User: The target is D,D-heptose 1,7-bisphosphate phosphatase from Phaeodactylibacter.

Target sequence: MRKKYSALFLDRDGVVNQRLPDAYVADPASFKWMPGNPEAIVKLGHLFQRLLIVTNQQGVGKGRMSQQQLDDVHDFMLQGLAGMGGKVDGIYSCTDLKTQPGNCRKPSPEMGLKAKAAFPDIDFGRSLMVGDSLSDLQFAQNLGMPCAWLKGKNEEATAIKTAVQRGLPVAYEVESLQELYSILLEA

Starting minibinder: MRDVTLEELLREFAKREGVKFEDFRVYTFFDPNGDLIVVILFEKDGEYLFFVYYKKDGRFYEE

Predicted complex (target, then binder):
Amino acid sequence: MRKKYSALFLDRDGVVNQRLPDAYVADPASFKWMPGNPEAIVKLGHLFQRLLIVTNQQGVGKGRMSQQQLDDVHDFMLQGLAGMGGKVDGIYSCTDLKTQPGNCRKPSPEMGLKAKAAFPDIDFGRSLMVGDSLSDLQFAQNLGMPCAWLKGKNEEATAIKTAVQRGLPVAYEVESLQELYSILLEA
Amino acid sequence: MRDVTLEELLREFAKREGVKFEDFRVYTFFDPNGDLIVVILFEKDGEYLFFVYYKKDGRFYEE
């Protein structure tokens, strides 16, 4: 059955799992689900042909965790979503240092372009990026993709509001992923 | 009249605020009029601050 929307792109930290203050999620024990979000992610996944995760993971580039540790965290995350009936089609991580010229970190479109190469049926104009930071919103803009700002508590909230007032395109401003699901279901 | 580059803005901002270039986050986009908007975010004394600039006629103006 053809889905109404093409691809859902989710940030990991602050959307799927809780952010750690001044630390990296380096093992499954440190991975804490955002309350209510796994269930909402499964529901959202039913509306989209593809469900993808795009995440900046500088901790690997800094040597604070290994690639294997990151893989173990993502395996844990995937098993948890699968246990709730969710299916993630791909996870794209950028482990580059923020200071590296030409790095793949969001807002660079590189991870989105990699996803499109793996899934050529992705239509960015019928897709949606969900994130809680300016890098997520600019990532979407750089791909010609609508974005949803998951409003929250992080240090960028006021700056994002100002950017939106100044013309940063944001298709949805939501307090929760459940709210986003309700909006998209009724569209 | 000389066109001020984003790099020049960021260097002068870092000097003014006493913040290392690598310690602030920079976000750019174009507003509906086509003007470049720059948002600079950084932490100072345990507080997150941000500044907004727009570029018009080759110069940046702080909001």
């Amino acid at each position: 059955m053809r889905k109404k929307y093409s691809a859902l792109f989710l940030d990991r930290d602050g959307v799927v799992n809780q952010r750690l203050p001044d630390a990296y999620v380096a093992d499954p024990a440190s991975f804490k689900w955002m309350p209510g979000n796994p269930e909402a992610i499964v529901k959202l996944g039913h509306l989209f042909q593809r469900l993808l995760i795009v995440t900046n993971q500088q901790g690997v580039g800094k040597g604070r965790m290994s690639q294997q540790q990151l893989d173990d965290v993502h395996d844990f995350m995937l098993q948890g979503l699968a246990g709730m009936g969710g299916k993630v089609d791909g996870i794209y991580s950028c482990t580059d240092l923020k200071t590296q010229p030409g790095n793949c970190r969001k807002p660079s479109p590189e991870m989105g372009l990699k996803a499109k190469a793996a899934f050529p049926d992705i239509d960015f104009g019928r897709s949606l990026m969900v994130g809680d930071s300016l890098s997520d919103l600019q990532f979407a803009q750089n791909l010609g993709m609508p974005c949803a700002w998951l409003k929250g508590k992080n240090e960028e909230a006021t700056a994002i509001k100002t950017a939106v007032q100044r013309g940063l395109p944001v298709a949805y401003e939501v307090e929760s992923l459940q709210e986003l699901y309700s909006i998209l279901l009724e569209a | 009249m000389r066109d001020v580059t984003l790099e020049e803005l960021l260097r002068e901002f870092a000097k003014r605020e006493g913040v290392k270039f690598e310690d602030f986050r920079v976000y750019t986009f174009f507003d509906p009029n086509g003007d470049l908007i720059v948002v600079i975010l950084f932490e100072k004394d345990g507080e997150y601050l941000f500044f907004v600039y727009y570029k018009k006629d080759g110069r940046f103006y702080e909001e």

Reply: All structures and outcomes here are computed predictions, untested by experiment.

User: Could R25D cost the binder some of its grip on the target?

Reply: No, the predicted grip tightens. Arg25, on the binder's first strand, forms salt bridges with target Glu155 and Glu156, whereas Asp25 pairs with target Lys98. Binder Glu22 loses its backbone hydrogen bond to that lysine, but binder Asp31 and Ile37 gain contacts with target Arg166. Reversing the charge seems to seat the binder better, and R25D enters the baseline.

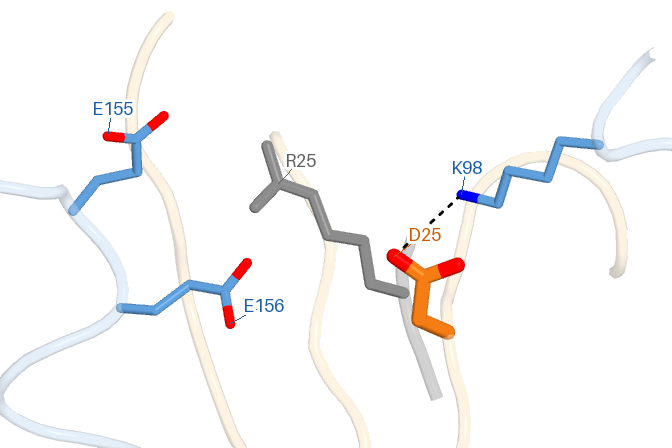
R25D with target Lys98, Glu155 and Glu156, showing the old side chain in gray, the new in orange and target residues in blue. In every panel, a dashed line is a polar contact in that particular model; the text follows the consensus of the predictions, so the two can differ.

User: Tell me whether the variant with F24R, Y48A and F50Y gains or loses affinity.

Reply: It loses predicted affinity. On the third strand, Ala48 still meets target Glu155, but Tyr50 keeps only Thr158 and Ala159 of the target helix, letting go of Thr162. Loop residue 24 loses its faint contact with target Lys98, and binder Asp31 its salt bridge, though binder Val39 and Val52 gain packing. The blame cannot be assigned to one substitution.

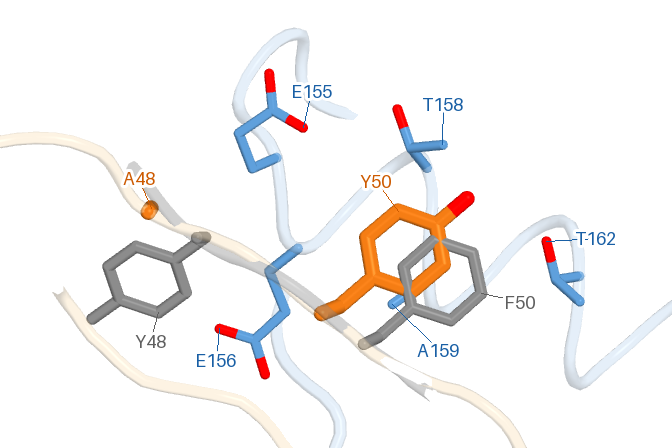
F50Y and Y48A with target Glu155, Glu156, Thr158, Ala159 and Thr162.

User: Would you expect F51R to loosen the binder's hold?

Reply: No, it is predicted to tighten it, so F51R joins the baseline. Neither side chain at this third-strand position has a lasting contact with the target. Binder Glu22 regains its backbone hydrogen bond to target Lys98, which suggests an indirect effect.

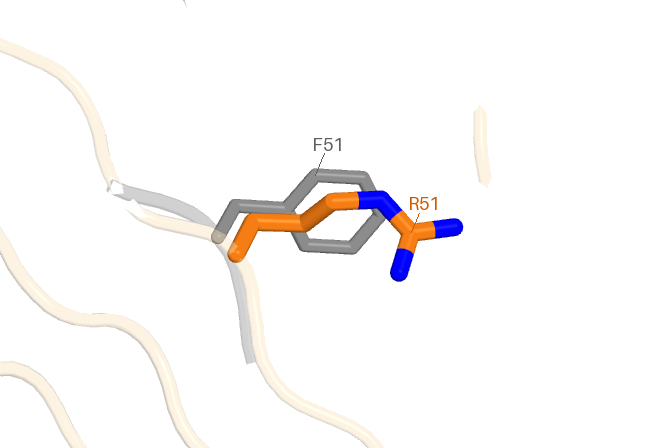
F51R, with no target residue near enough to draw.

User: Hypothetically, would L41M make binding worse or better?

Reply: Worse, by prediction. Leu41, on the second strand, rests against target Leu134 and Glu156. Methionine keeps both and also reaches target Ala159, so the contacts don't explain the loss. Branched, less flexible leucine may simply fit better.

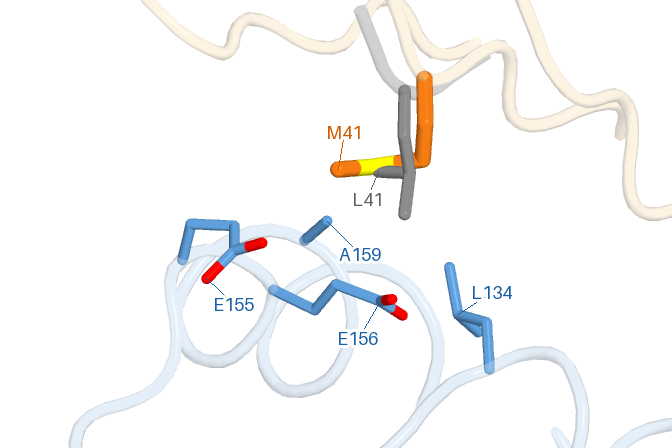
L41M with target Leu134, Glu155, Glu156 and Ala159.

User: Would Y48L strengthen the binder's grip?

Reply: No, modelled binding stays roughly where it was. Leucine lies against target Glu155 as tyrosine does and adds target Glu156, while binder Glu22 loses its hydrogen bond. An aromatic ring appears dispensable here, though the baseline keeps Tyr48.

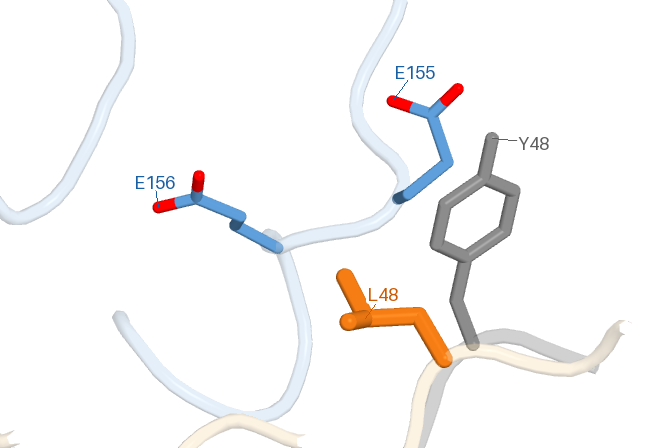
Y48L with target Glu155 and Glu156.

User: Could V4I cost the binder some grip?

Reply: No, the computed grip stays as before. Neither valine nor the slightly larger isoleucine engages the target from this loop near the binder's N-terminus.

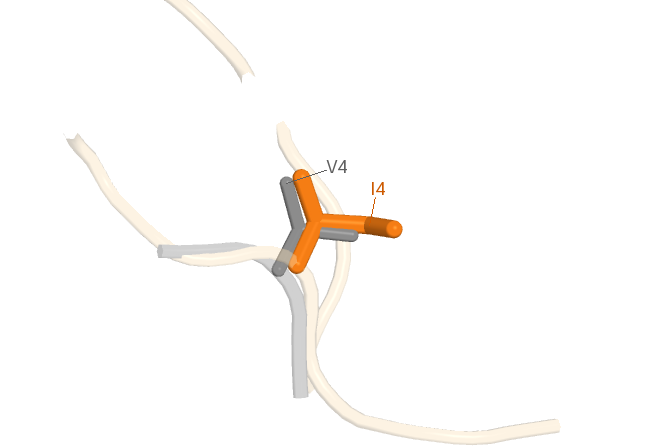
V4I, with no target residue within drawing range.

User: Does combining E17N, F24L and V39I gain or lose affinity?

Reply: Neither; predicted affinity is about unchanged. Second-strand Val39 only grazes target Leu134, Ala159 and Ala163, and the larger isoleucine settles against Ala163. Binder helix position 17 still has no steady contact, and Leu24 brushes target Lys98 as phenylalanine does. The backbone hydrogen bond to that lysine shifts from binder Glu22 to Asp23. None of these substitutions is kept.

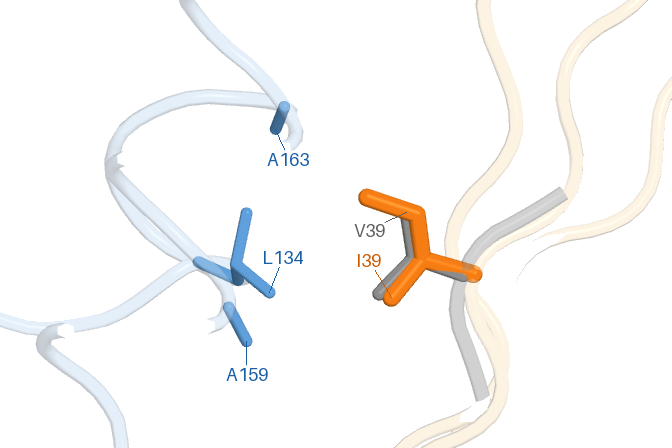
V39I with target Leu134, Ala159 and Ala163.

User: Would you expect F24D, D31S and V39L together to loosen the hold?

Reply: Yes, the modelled hold loosens. Asp24 gains packing with target Lys98 and Pro107 and a salt bridge to target Arg105, and Leu39 sits against target Ala159 and Ala163. However, neutral Ser31 on the first strand gives up the salt bridge to target Arg166. Binder Glu22 also loses its hydrogen bond, and binder Tyr27 leaves target Pro107. These losses plausibly outweigh the gains, though no substitution is isolated.

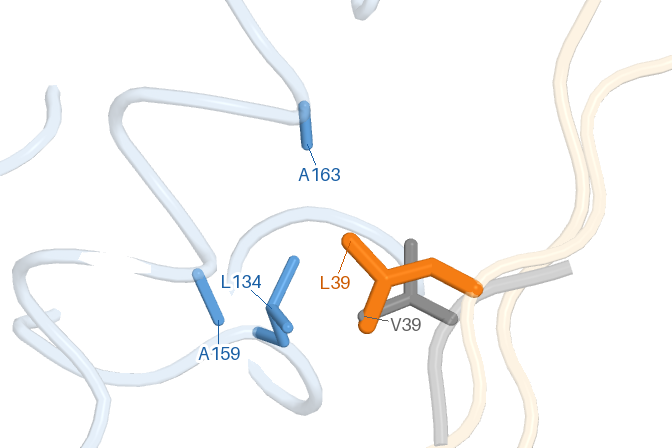
V39L with target Leu134, Ala159 and Ala163.

User: Would R11K make binding worse or better?

Reply: Neither, in the prediction. The substitution preserves a positive charge on the binder's helix, where neither residue makes steady contact with the target.

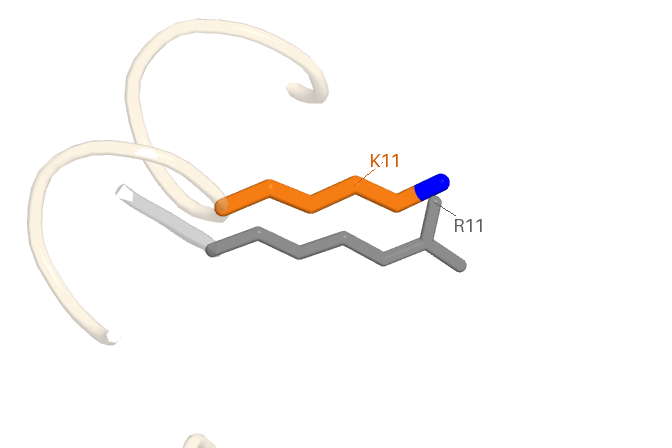
R11K, with no target residue close enough to show.

User: Would D23A, I37N and V39L strengthen the grip?

Reply: No, binding is expected to stay about level. On the second strand, Asn37 replaces isoleucine's packing against target Arg166 with a hydrogen bond, and Leu39 meets target Leu134 and Ala159. Ala23 loses a glancing contact with target Lys98. Binder Thr28 gains a backbone hydrogen bond to target Gln141 as binder Glu22 loses its own. The trades seem to cancel, and the baseline stands.

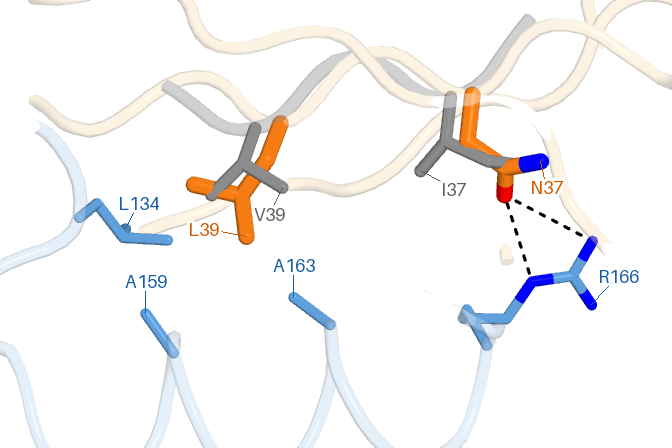
V39L and I37N with target Leu134, Ala159, Ala163 and Arg166.

User: Could D31R, F50I and E63Q cost the binder some grip?

Reply: Yes, the predicted grip loosens greatly. The variant cannot be placed reliably on the target, so its contacts are unknown. In the baseline, binder Asp31 and the terminal Glu63 both pair with target Arg166, while Phe50 covers target Thr158, Ala159 and Thr162. Reversing one charge, neutralizing the other and removing the ring may undermine both patches at once.

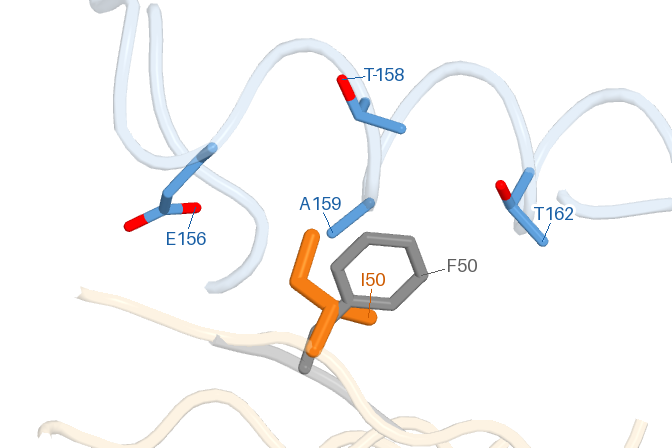
F50I, with the variant overlaid on the baseline's pose, beside target Glu156, Thr158, Ala159 and Thr162.

User: Tell me whether the E22L variant gains or loses affinity.

Reply: Neither; computed affinity is much the same. This binder loop residue exchanges its backbone hydrogen bond to target Lys98 for packing against target Thr99, apparently an even trade.

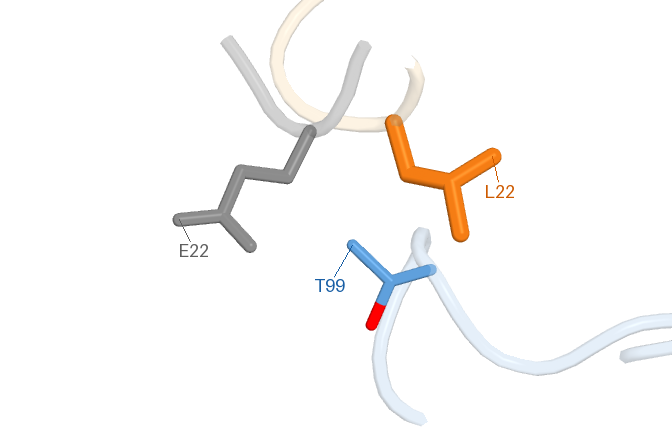
E22L with target Thr99.

User: Would you expect E22Y to loosen the hold?

Reply: No, the predicted hold is essentially unchanged. Tyrosine merely skims target Lys98, without the hydrogen bond. Together with E22L, this suggests that the bond matters little. Glu22 stays in the baseline.

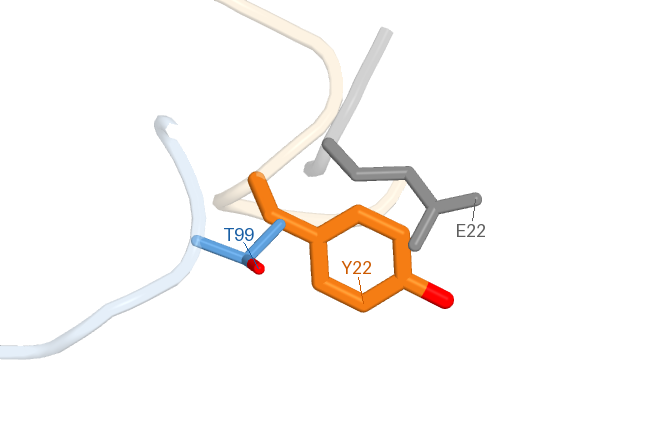
E22Y with target Thr99.

User: Hypothetically, would D25Y make binding worse or better?

Reply: Worse, as modelled. Tyrosine leans on target Lys98 but cannot reproduce aspartate's salt bridge. Binder Phe24 gains a backbone hydrogen bond to the same lysine, apparently too little compensation. With aspartate ahead of both arginine and tyrosine, negative charge looks useful here.

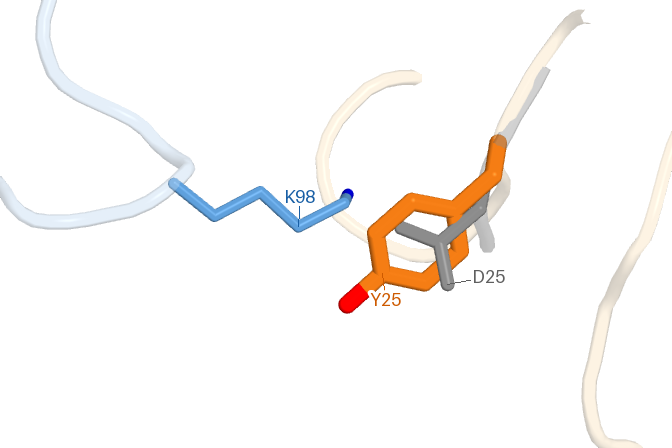
D25Y with target Lys98.

User: Would F50L strengthen the grip?

Reply: No, it sharply weakens the predicted grip. Phe50 spans target Thr158, Ala159 and Thr162, whereas leucine reaches only Ala159. Binder Tyr27 loses packing with target Pro107 and Gln138, binder Phe29 leaves target Gly167, and binder Asp25 nears the like-charged target Glu156. New hydrogen bonds from binder Phe24 and Tyr27 do not make up for this. The broad ring probably helps position the whole sheet.

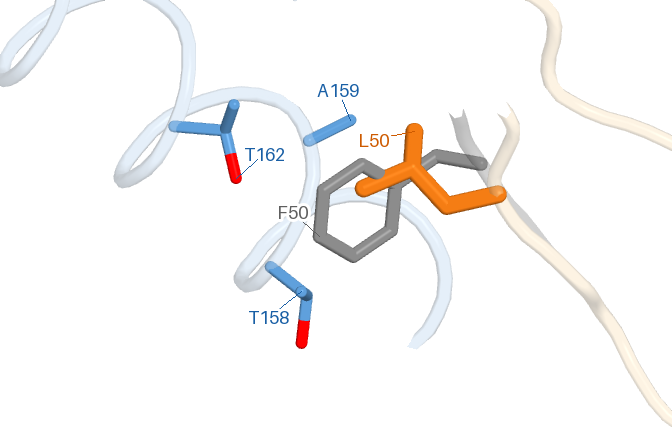
F50L with target Thr158, Ala159 and Thr162.

User: Could D35I, Y48H and Y54H cost the binder some grip?

Reply: No, the computed grip tightens, and all three enter the baseline. Second-strand Ile35 brushes target Arg166, where aspartate has no steady contact. His48 keeps tyrosine's contact with target Glu155, while third-strand His54 only grazes Arg166, which Tyr54 rests against. These contacts don't explain the gain, and no single substitution can take the credit.

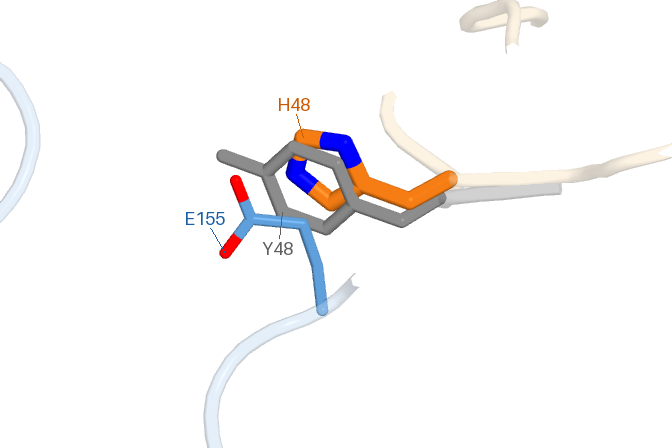
Y48H with target Glu155.

User: Which design is best overall?

Reply: The one carrying R25D, D35I, Y48H, F51R and Y54H. It is predicted to bind far better than the start, with a confidently modelled interface.

Final sequence: MRDVTLEELLREFAKREGVKFEDFDVYTFFDPNGILIVVILFEKDGEHLFRVYHKKDGRFYEE

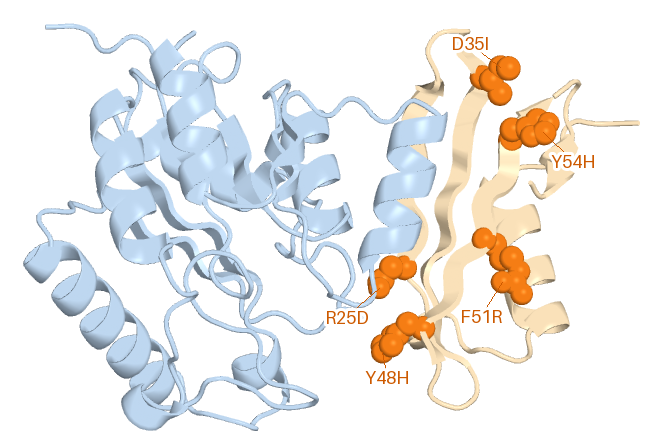
The whole final complex, with the target pale blue, the binder pale orange and side chains that differ from the start as orange spheres.

User: What does this target want from a binder?

Reply: The predictions favor a sheet that lays aromatic side chains against the target's helices and adjoining loops. Binder Phe50 covers target Thr158, Ala159 and Thr162, and is the best-supported anchor. Binder Tyr27 meets target Pro107, Leu134, Ser135 and Gln138, and binder Phe29 meets target Ala163 and Arg166 through Leu168. Between them, Thr28 makes a backbone hydrogen bond to target Gln138. No trial varies these three, so their importance is inferred from contacts.

Around that core, the predictions favor acids facing the target's positive residues: binder Asp25 for Lys98, and binder Asp31 and Glu63 for Arg166, which binder Ile37 also contacts. Leucine is preferred to methionine at binder position 41, while positions 22 and 48 accept varied side chains.

The changes to avoid are shrinking Phe50, giving up the charge of Asp25 and, on the weaker evidence of combined substitutions, removing the acids that face target Arg166. Extra contacts alone do not ensure better predicted binding.